# Side-chain replacements in a nanobody against a Sharpea Hpt domain-containing protein

Target, an Hpt domain-containing protein from Sharpea: MKREDCILHGINYDDGVHRVVDNEELYQHFLKIFPQDPSYYELVNALASKKAEEAFQAAHKLKGVAANLSLDALYKPVCILVEELRRHDLSHIDQSFPPVKKAYVDIVDFITHSS

Starting nanobody (both chains are numbered sequentially): QVQLVESGGGLVQAGGSLRLSCAASGNISGYNAMGWYRQTPGSQRELVATIVSLPGSSAGNTNYVDSVKGRFTISGDNAKNTVYLQMSSLKPEDTAVYYCNLVQLDYDTSGTYVYWGQGTQVTVSS

Backbone model:
């Protein structure tokens, strides 16, 4: 994966490399396993079942992963969703979830096709 | 807190084999990389081999420095929180202190945690 392409897909490459003690190759390996992280689909399942506490826990994990891997395009919309779910407020999901889905799908598609 | 304990170093003739083990104590959570670095006096630590994984995954992504490809194999035992480095066709230039390393990304704090073992000497005589 090229640094410039990561940036175009909302991945803060330089911050991500810094978080793994300036080991660029290690950062790329962590990015490659991100599609295996279950947090997004746990969130989708919990929202579909209207289980607010489970949705909050899944979104909180997804936020943590996005922060750790510097996935800024995902991190920003997930932060909004997490605060709604912290209050167990499911009344705004139609507005707050689609940006999370778009960012997640865009990043996973990029990682999967950049091997 | 995680502690790393290496074993398996020693003296071996060129062409020989050794197996290094690194057992991690404590909880490994989140994205992690576990593996081996080596160092000779006066030089920086050099990556040898790593497994990058997510806890609970049966598969890891392995990486090797070019000079050991085809001679060294890293493998993991998730049930024992242990990684192994099988070293074959050893050369005098493989002589170094080998350090186990763990890099762990913490979901909750968004922090990075780096752990090192004490090191184990590998000496390959010509």
């Amino acid at each position: 994966m090229k640094r410039e392409d990561c940036i175009l897909h909302g991945i803060n490459y330089d911050d991500g490399v810094h978080r793994v003690v300036d080991n660029e190759e290690l950062y790329q390996h962590f990015l490659k396993i991100f599609p295996q992280d279950p947090s997004y689909y746990e969130l989708v399942n919990a929202l579909a079942s209207k289980k607010a506490e489970e949705a909050f826990q899944a979104a909180h994990k997804l936020k943590g992963v996005a922060a750790n891997l510097s996935l800024d395009a995902l991190y920003k919309p997930v932060c909004i969703l997490v605060e709604e779910l912290r209050r167990h407020d499911l009344s705004h999901i139609d507005q707050s979830f689609p940006p999370v889905k778009k960012a997640y799908v865009d990043i996973v598609d990029f990682i999967t096709h950049s091997s | 807190q995680v502690q790393l304990v290496e074993s398996g170093g020693g003296l071996v003739q060129a062409g020989g084999s050794l197996r290094l083990s690194c057992a991690a104590s404590g909880n490994i959570s989140g994205y992690n990389a576990m593996g081996w670095y080596r160092q000779t006096p006066g030089s920086q630590r050099e990556l040898v081999a790593t497994i990058v994984s997510l806890p609970g995954s049966s598969a890891g992504n392995t990486n090797y420095v070019d000079s050991v490809k085809g001679r060294f194999t890293i493998s993991g035992d998730n049930a024992k929180n242990t990684v192994y480095l099988q070293m074959s066709s050893l050369k005098p230039e493989d002589t170094a202190v080998y350090y186990c390393n763990l890099v762990q990304l913490d979901y909750d704090t968004s922090g990075t945690y780096v752990y090192w073992g004490q090191g184990t000497q590998v000496t390959v005589s010509s």

Every structure and binding outcome described here is a computational prediction, not a measurement.

## T112E

Against the starting design, T112E is predicted to be very damaging. In CDR3, T112 rests against target R19 and hydrogen-bonds to its backbone. E112 holds no steady contact, and binder S110 also loses its bond to R19. A short hydroxyl side chain may suit that backbone better than a long acid does.

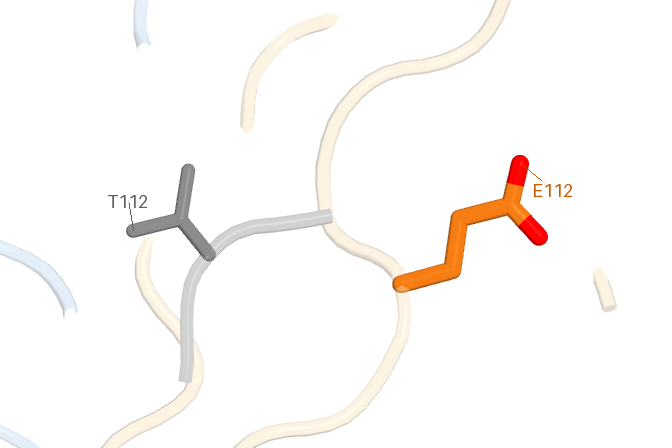
T112E with the old binder overlaid on the new pose, in close-up colours of gray for the old side chain, orange for the new and blue for target residues, though none is near enough to draw here. Here and below, any dashes link polar atoms that lie close in one sampled model; the text goes by what most predictions agree on, which may be fewer bonds.

## L54R

Computed binding goes down sharply with L54R. The CDR2 leucine lies against target I33 and Q36, whereas the mutant cannot be placed reliably. A charge may be unwelcome beside the nonpolar I33, but there are no dependable contacts to confirm this.

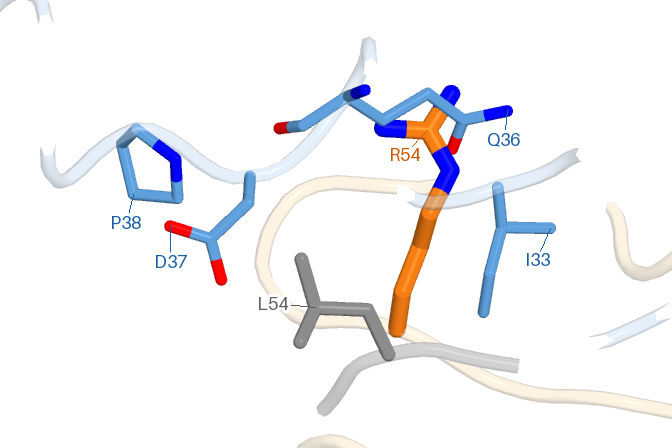
L54R overlaid on the earlier design's pose, with target I33, Q36, D37 and P38.

## L54M/L105E

The L54M/L105E mutant is far less likely to bind, by the model, and its position on the target is uncertain. It gives up both the leucine beside target I33 and the CDR3 leucine that meets target F30 and N68. Burying an acid against F30 could be costly, though the effects of the replacements cannot be separated.

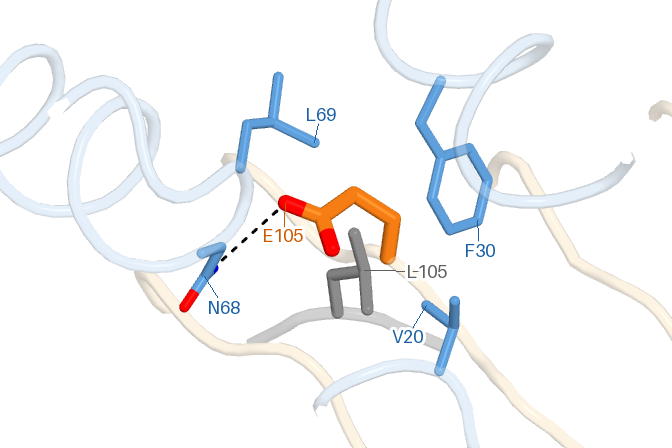
L105E with target V20, F30, N68 and L69.

## N32L/S57T

Together, N32L and S57T are predicted to be strongly damaging. CDR1 position 32 only grazes target F30 as either residue, and CDR2 position 57 loses its faint contact with target Q36. The larger change is next door, where binder Y31 leaves target I33 and F34. The cost may therefore come from a shifted loop.

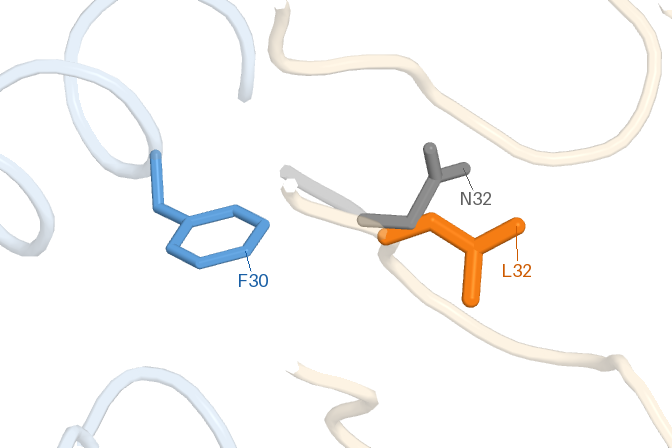
N32L beside target F30.

## L105M

L105M lowers computed binding. The methionine keeps target F30 but trades N68 for L69. Binder V114 gains target V21, while binder Y31 loses its hydrogen bond to target D37. A flexible, unbranched chain may seat the nanobody less precisely than leucine, despite being similarly nonpolar.

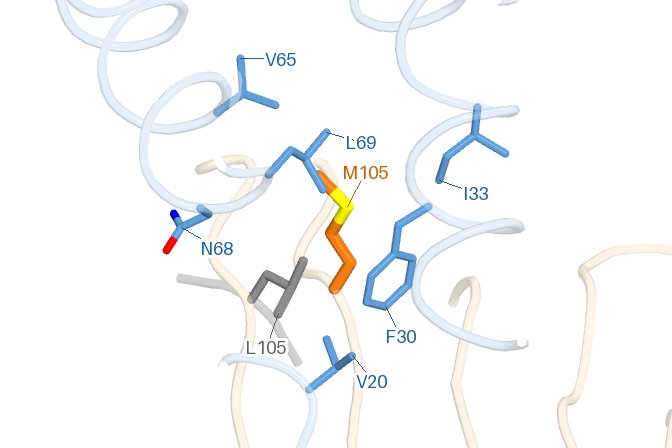
L105M with target V20, F30, I33, V65, N68 and L69.

## D106T

The model finds the D106T mutant less likely to bind. This CDR3 position bonds to target N68 through its backbone, and threonine preserves that. However, binder S110 and T112 loosen their hold on target R19, and binder A33 leaves target L26. The aspartate may help by shaping the loop.

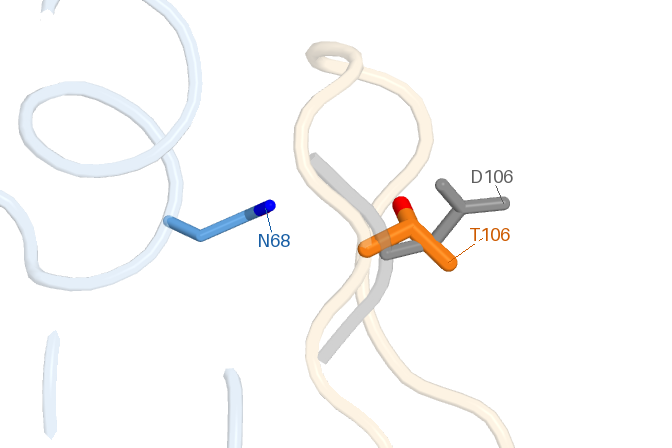
D106T beside target N68.

## V103L/S110Q

Computed binding goes up greatly with V103L/S110Q, and this mutant becomes the running best. In CDR3, V103 meets only target L26, whereas L103 spans V20, L26 and F30. Q110 keeps the backbone hydrogen bond to target R19 and adds contact with A67. Binder V52 also gains target L26, and binder L105 gains target V20.

The longer leucine plausibly fills a hydrophobic patch that valine only partly covers, while glutamine extends the interface at its edge. Because they arrive together, neither can take sole credit.

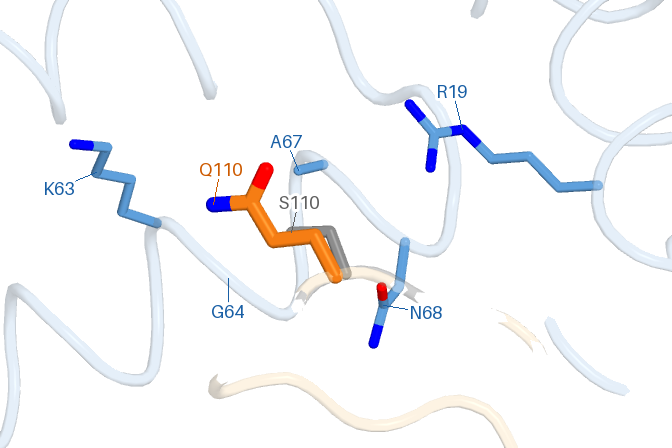
S110Q with target R19, K63, G64, A67 and N68.

## Y31Q/Y107D

Relative to the new running best, Y31Q/Y107D is predicted to be severely damaging. In CDR1, Y31 covers a broad surface including target F30, I33, V65 and L69, and hydrogen-bonds to D37. Q31 retains only F30 and V65. In CDR3, Y107 lies along target K61 and G64, while D107 leaves K61 and bonds to N68. That new bond apparently cannot make up for the aromatic surface lost across the pair.

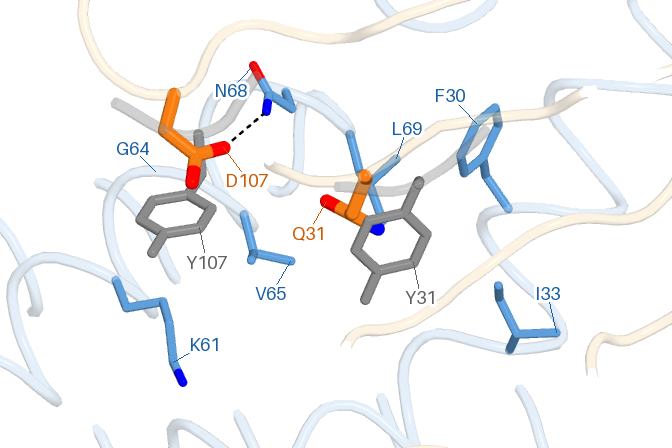
Y31Q/Y107D with target F30, I33, K61, G64, V65, N68 and L69.

## L105F

L105F brings a steep fall in computed binding. Phenylalanine keeps the leucine's contacts with target V20, F30 and N68 and adds L69. Yet binder V52 and L103 both lose target L26, and binder L54 slips from target I33 to Q36. The ring seems to win its extra contact by displacing its neighbours.

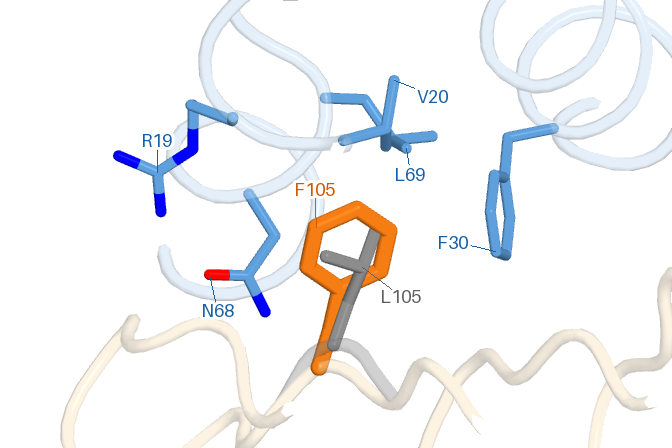
L105F with target R19, V20, F30, N68 and L69.

## S57N/Q110K

With S57N/Q110K, the nanobody is less likely to bind, by the model. In the running best, S57 hydrogen-bonds to target Q36, which N57 merely brushes. K110 keeps the backbone bond to target R19 but loses A67. A lysine may be uncomfortable near target R19 and K63, although its share of the loss is unknown.

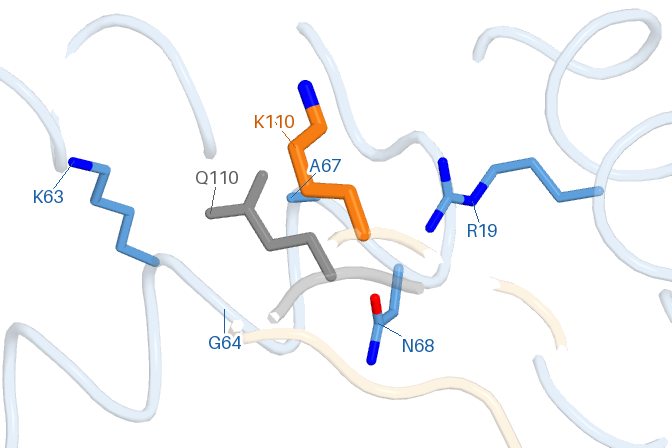
Q110K with target R19, K63, G64, A67 and N68.

## Q110G

On its own, Q110G is predicted to be highly damaging. Glycine loses both the contact with target A67 and the bond to R19, even though that bond uses the backbone. Binder L103 and L105 also lose target L26 and V20, respectively. Glycine's flexibility may unsettle CDR3 well beyond the replaced position.

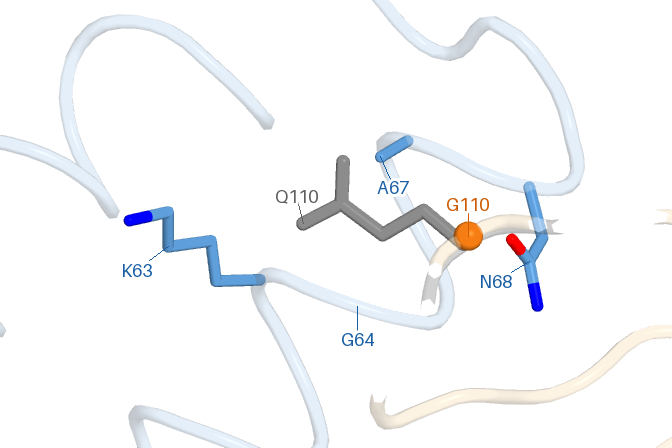
Q110G with target K63, G64, A67 and N68.

## L54D

Computed binding drops heavily with L54D. In the running best, L54 sits against target I33 and D37. The aspartate leaves both and hydrogen-bonds to target H29. Binder Y31 loses target D37 and V65, while framework Y37 and L47 reach target V21 and N23, suggesting that the nanobody tilts. Repulsion from target D37 may contribute, but arginine also fares badly here, so lost nonpolar contact is the more general explanation.

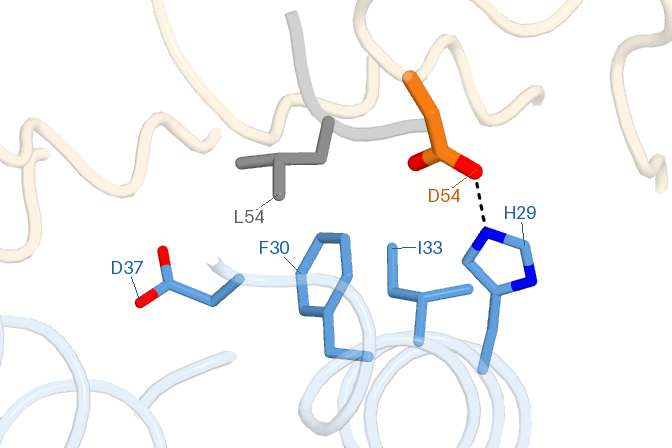
L54D with target H29, F30, I33 and D37.

## Y107R

Y107R is predicted to be damaging. Arginine stays against target G64 but loses K61, and binder V52 parts from target L26. A flat ring can lie over a helix at a glycine and along a lysine's carbon chain, which a flexible, positively charged side chain probably does less well.

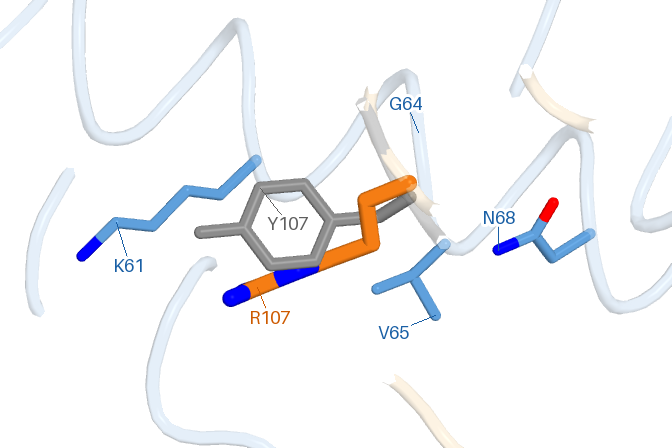
Y107R with target K61, G64, V65 and N68.

## L105I

By the model, the L105I mutant is much less likely to bind. Leucine fits among target V20, F30 and N68, but its isomer yields no trustworthy placement. Isoleucine branches closer to the backbone, so this result, alongside those for methionine and phenylalanine, suggests that the site selects for shape as well as hydrophobicity.

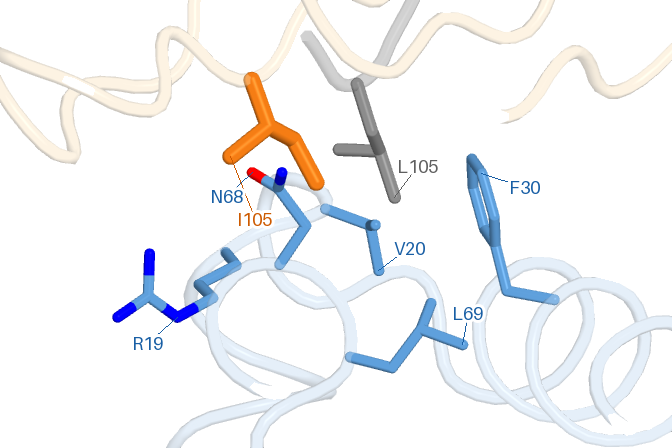
L105I with target R19, V20, F30, N68 and L69.

## Y107F/T112Q

The pair Y107F/T112Q sends computed binding far down. F107 keeps target G64 but exchanges K61 for V65. Q112 still touches target R19 without bonding to its backbone. Each replacement removes a hydroxyl, and either could matter, though the loss at 112 echoes T112E.

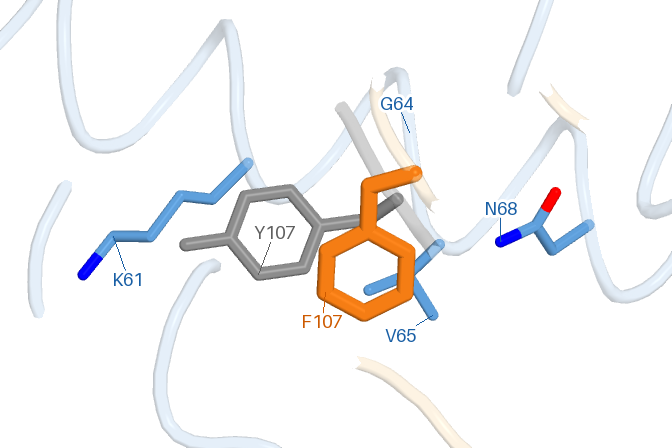
Y107F with target K61, G64, V65 and N68.

## S53K/G111L

S53K/G111L reduces computed binding. CDR2 position 53 only skims target I33 before and after, and L111 in CDR3 loses the glycine's slight contact with target N68. Meanwhile, binder V52 and L103 both leave target L26. The added bulk makes no new contact of its own and may disturb the loops.

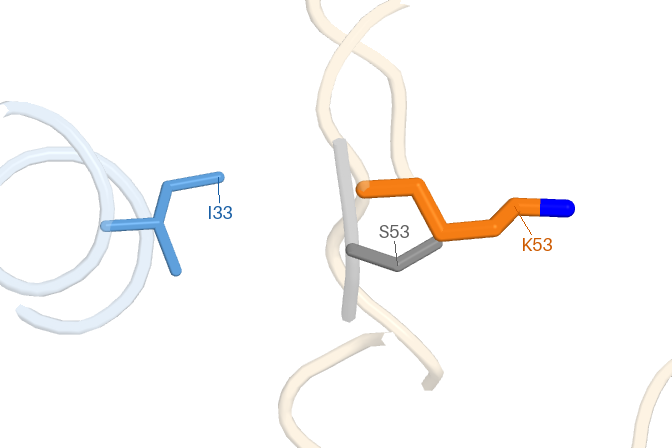
S53K beside target I33.

## L103I

The model predicts L103I to be damaging. Leucine sits snugly against target V20, L26 and F30, while isoleucine makes only glancing contact with these and V21. Like the original valine, it branches next to the backbone and seems to lack leucine's reach. This supports a role for L103 in the earlier paired gain.

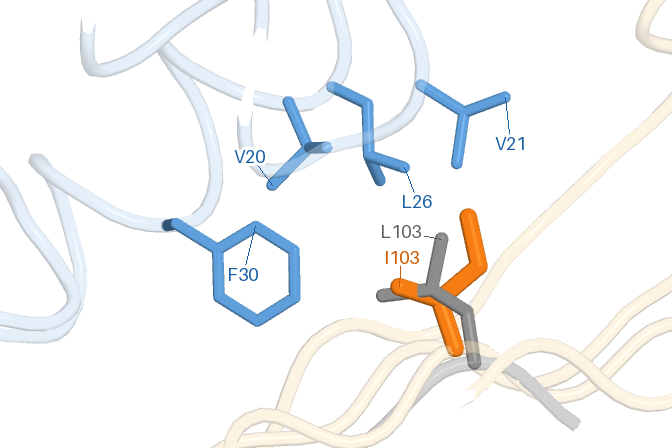
L103I with target V20, V21, L26 and F30.

## S57T

S57T alone is predicted to be advantageous and becomes the running best. The serine's hydrogen bond to target Q36 gives way to light contact with Q36 and P38, while framework N61 gains a hydrogen bond to target H29. Threonine may settle CDR2 more favorably, but the contacts do not clearly explain the gain. Its earlier appearance in a losing mutant involved both N32L and a different parent design.

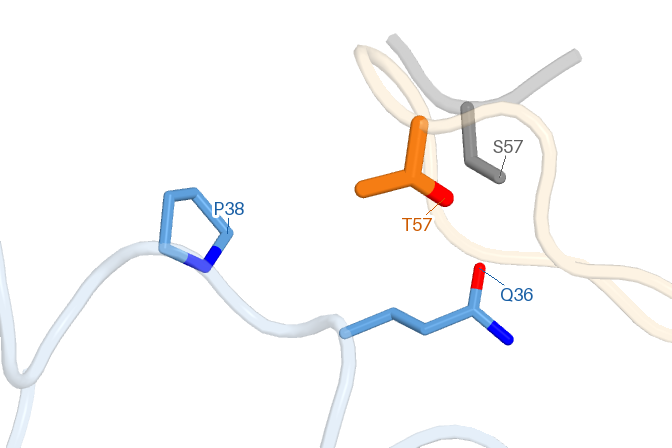
S57T with target Q36 and P38.

## The resulting design

The overall best carries S57T/V103L/S110Q. It is far more likely to bind than the starting design, by the model, and its interface is predicted with confidence.

Final nanobody: QVQLVESGGGLVQAGGSLRLSCAASGNISGYNAMGWYRQTPGSQRELVATIVSLPGTSAGNTNYVDSVKGRFTISGDNAKNTVYLQMSSLKPEDTAVYYCNLLQLDYDTQGTYVYWGQGTQVTVSS

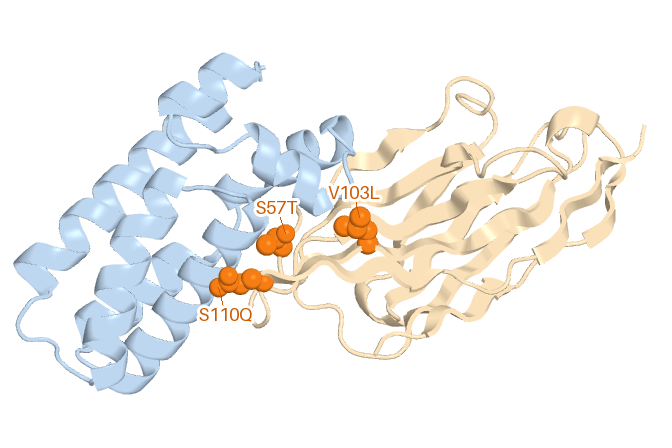
The whole final complex, with the target pale blue, the binder pale orange and the side chains that differ from the start as orange spheres.

## What this target wants from a binder

The predictions favor closely fitted nonpolar side chains over the helical surface formed by target V20, L26, F30 and I33. Binder L103 and L105 cover it from CDR3, helped by A33 and V52, and L54 covers I33. Leucine is the preferred residue among those tried at 54, 103 and 105.

Around this core, the predictions favor tyrosine at binder 31, to span target F30, I33, V65 and L69 and bond to D37, although it is only replaced as part of a pair. Tyrosine is also preferred at binder 107, along target K61, G64 and V65. Near target R19, the model favors neutral polar residues: Q110 bonds through its backbone and reaches target A67, and T112 bonds to the target backbone. Binder D106, whose backbone bonds to target N68, is worth keeping, and T57 suits the edge near target Q36.

The predictions argue against charge at binder 54 or 107, a different shape at 105, branching next to the backbone at 103, glycine at 110 and long polar chains at 112. A new contact is a poor trade when it loosens the fit around target L26 and F30 or the hold on R19.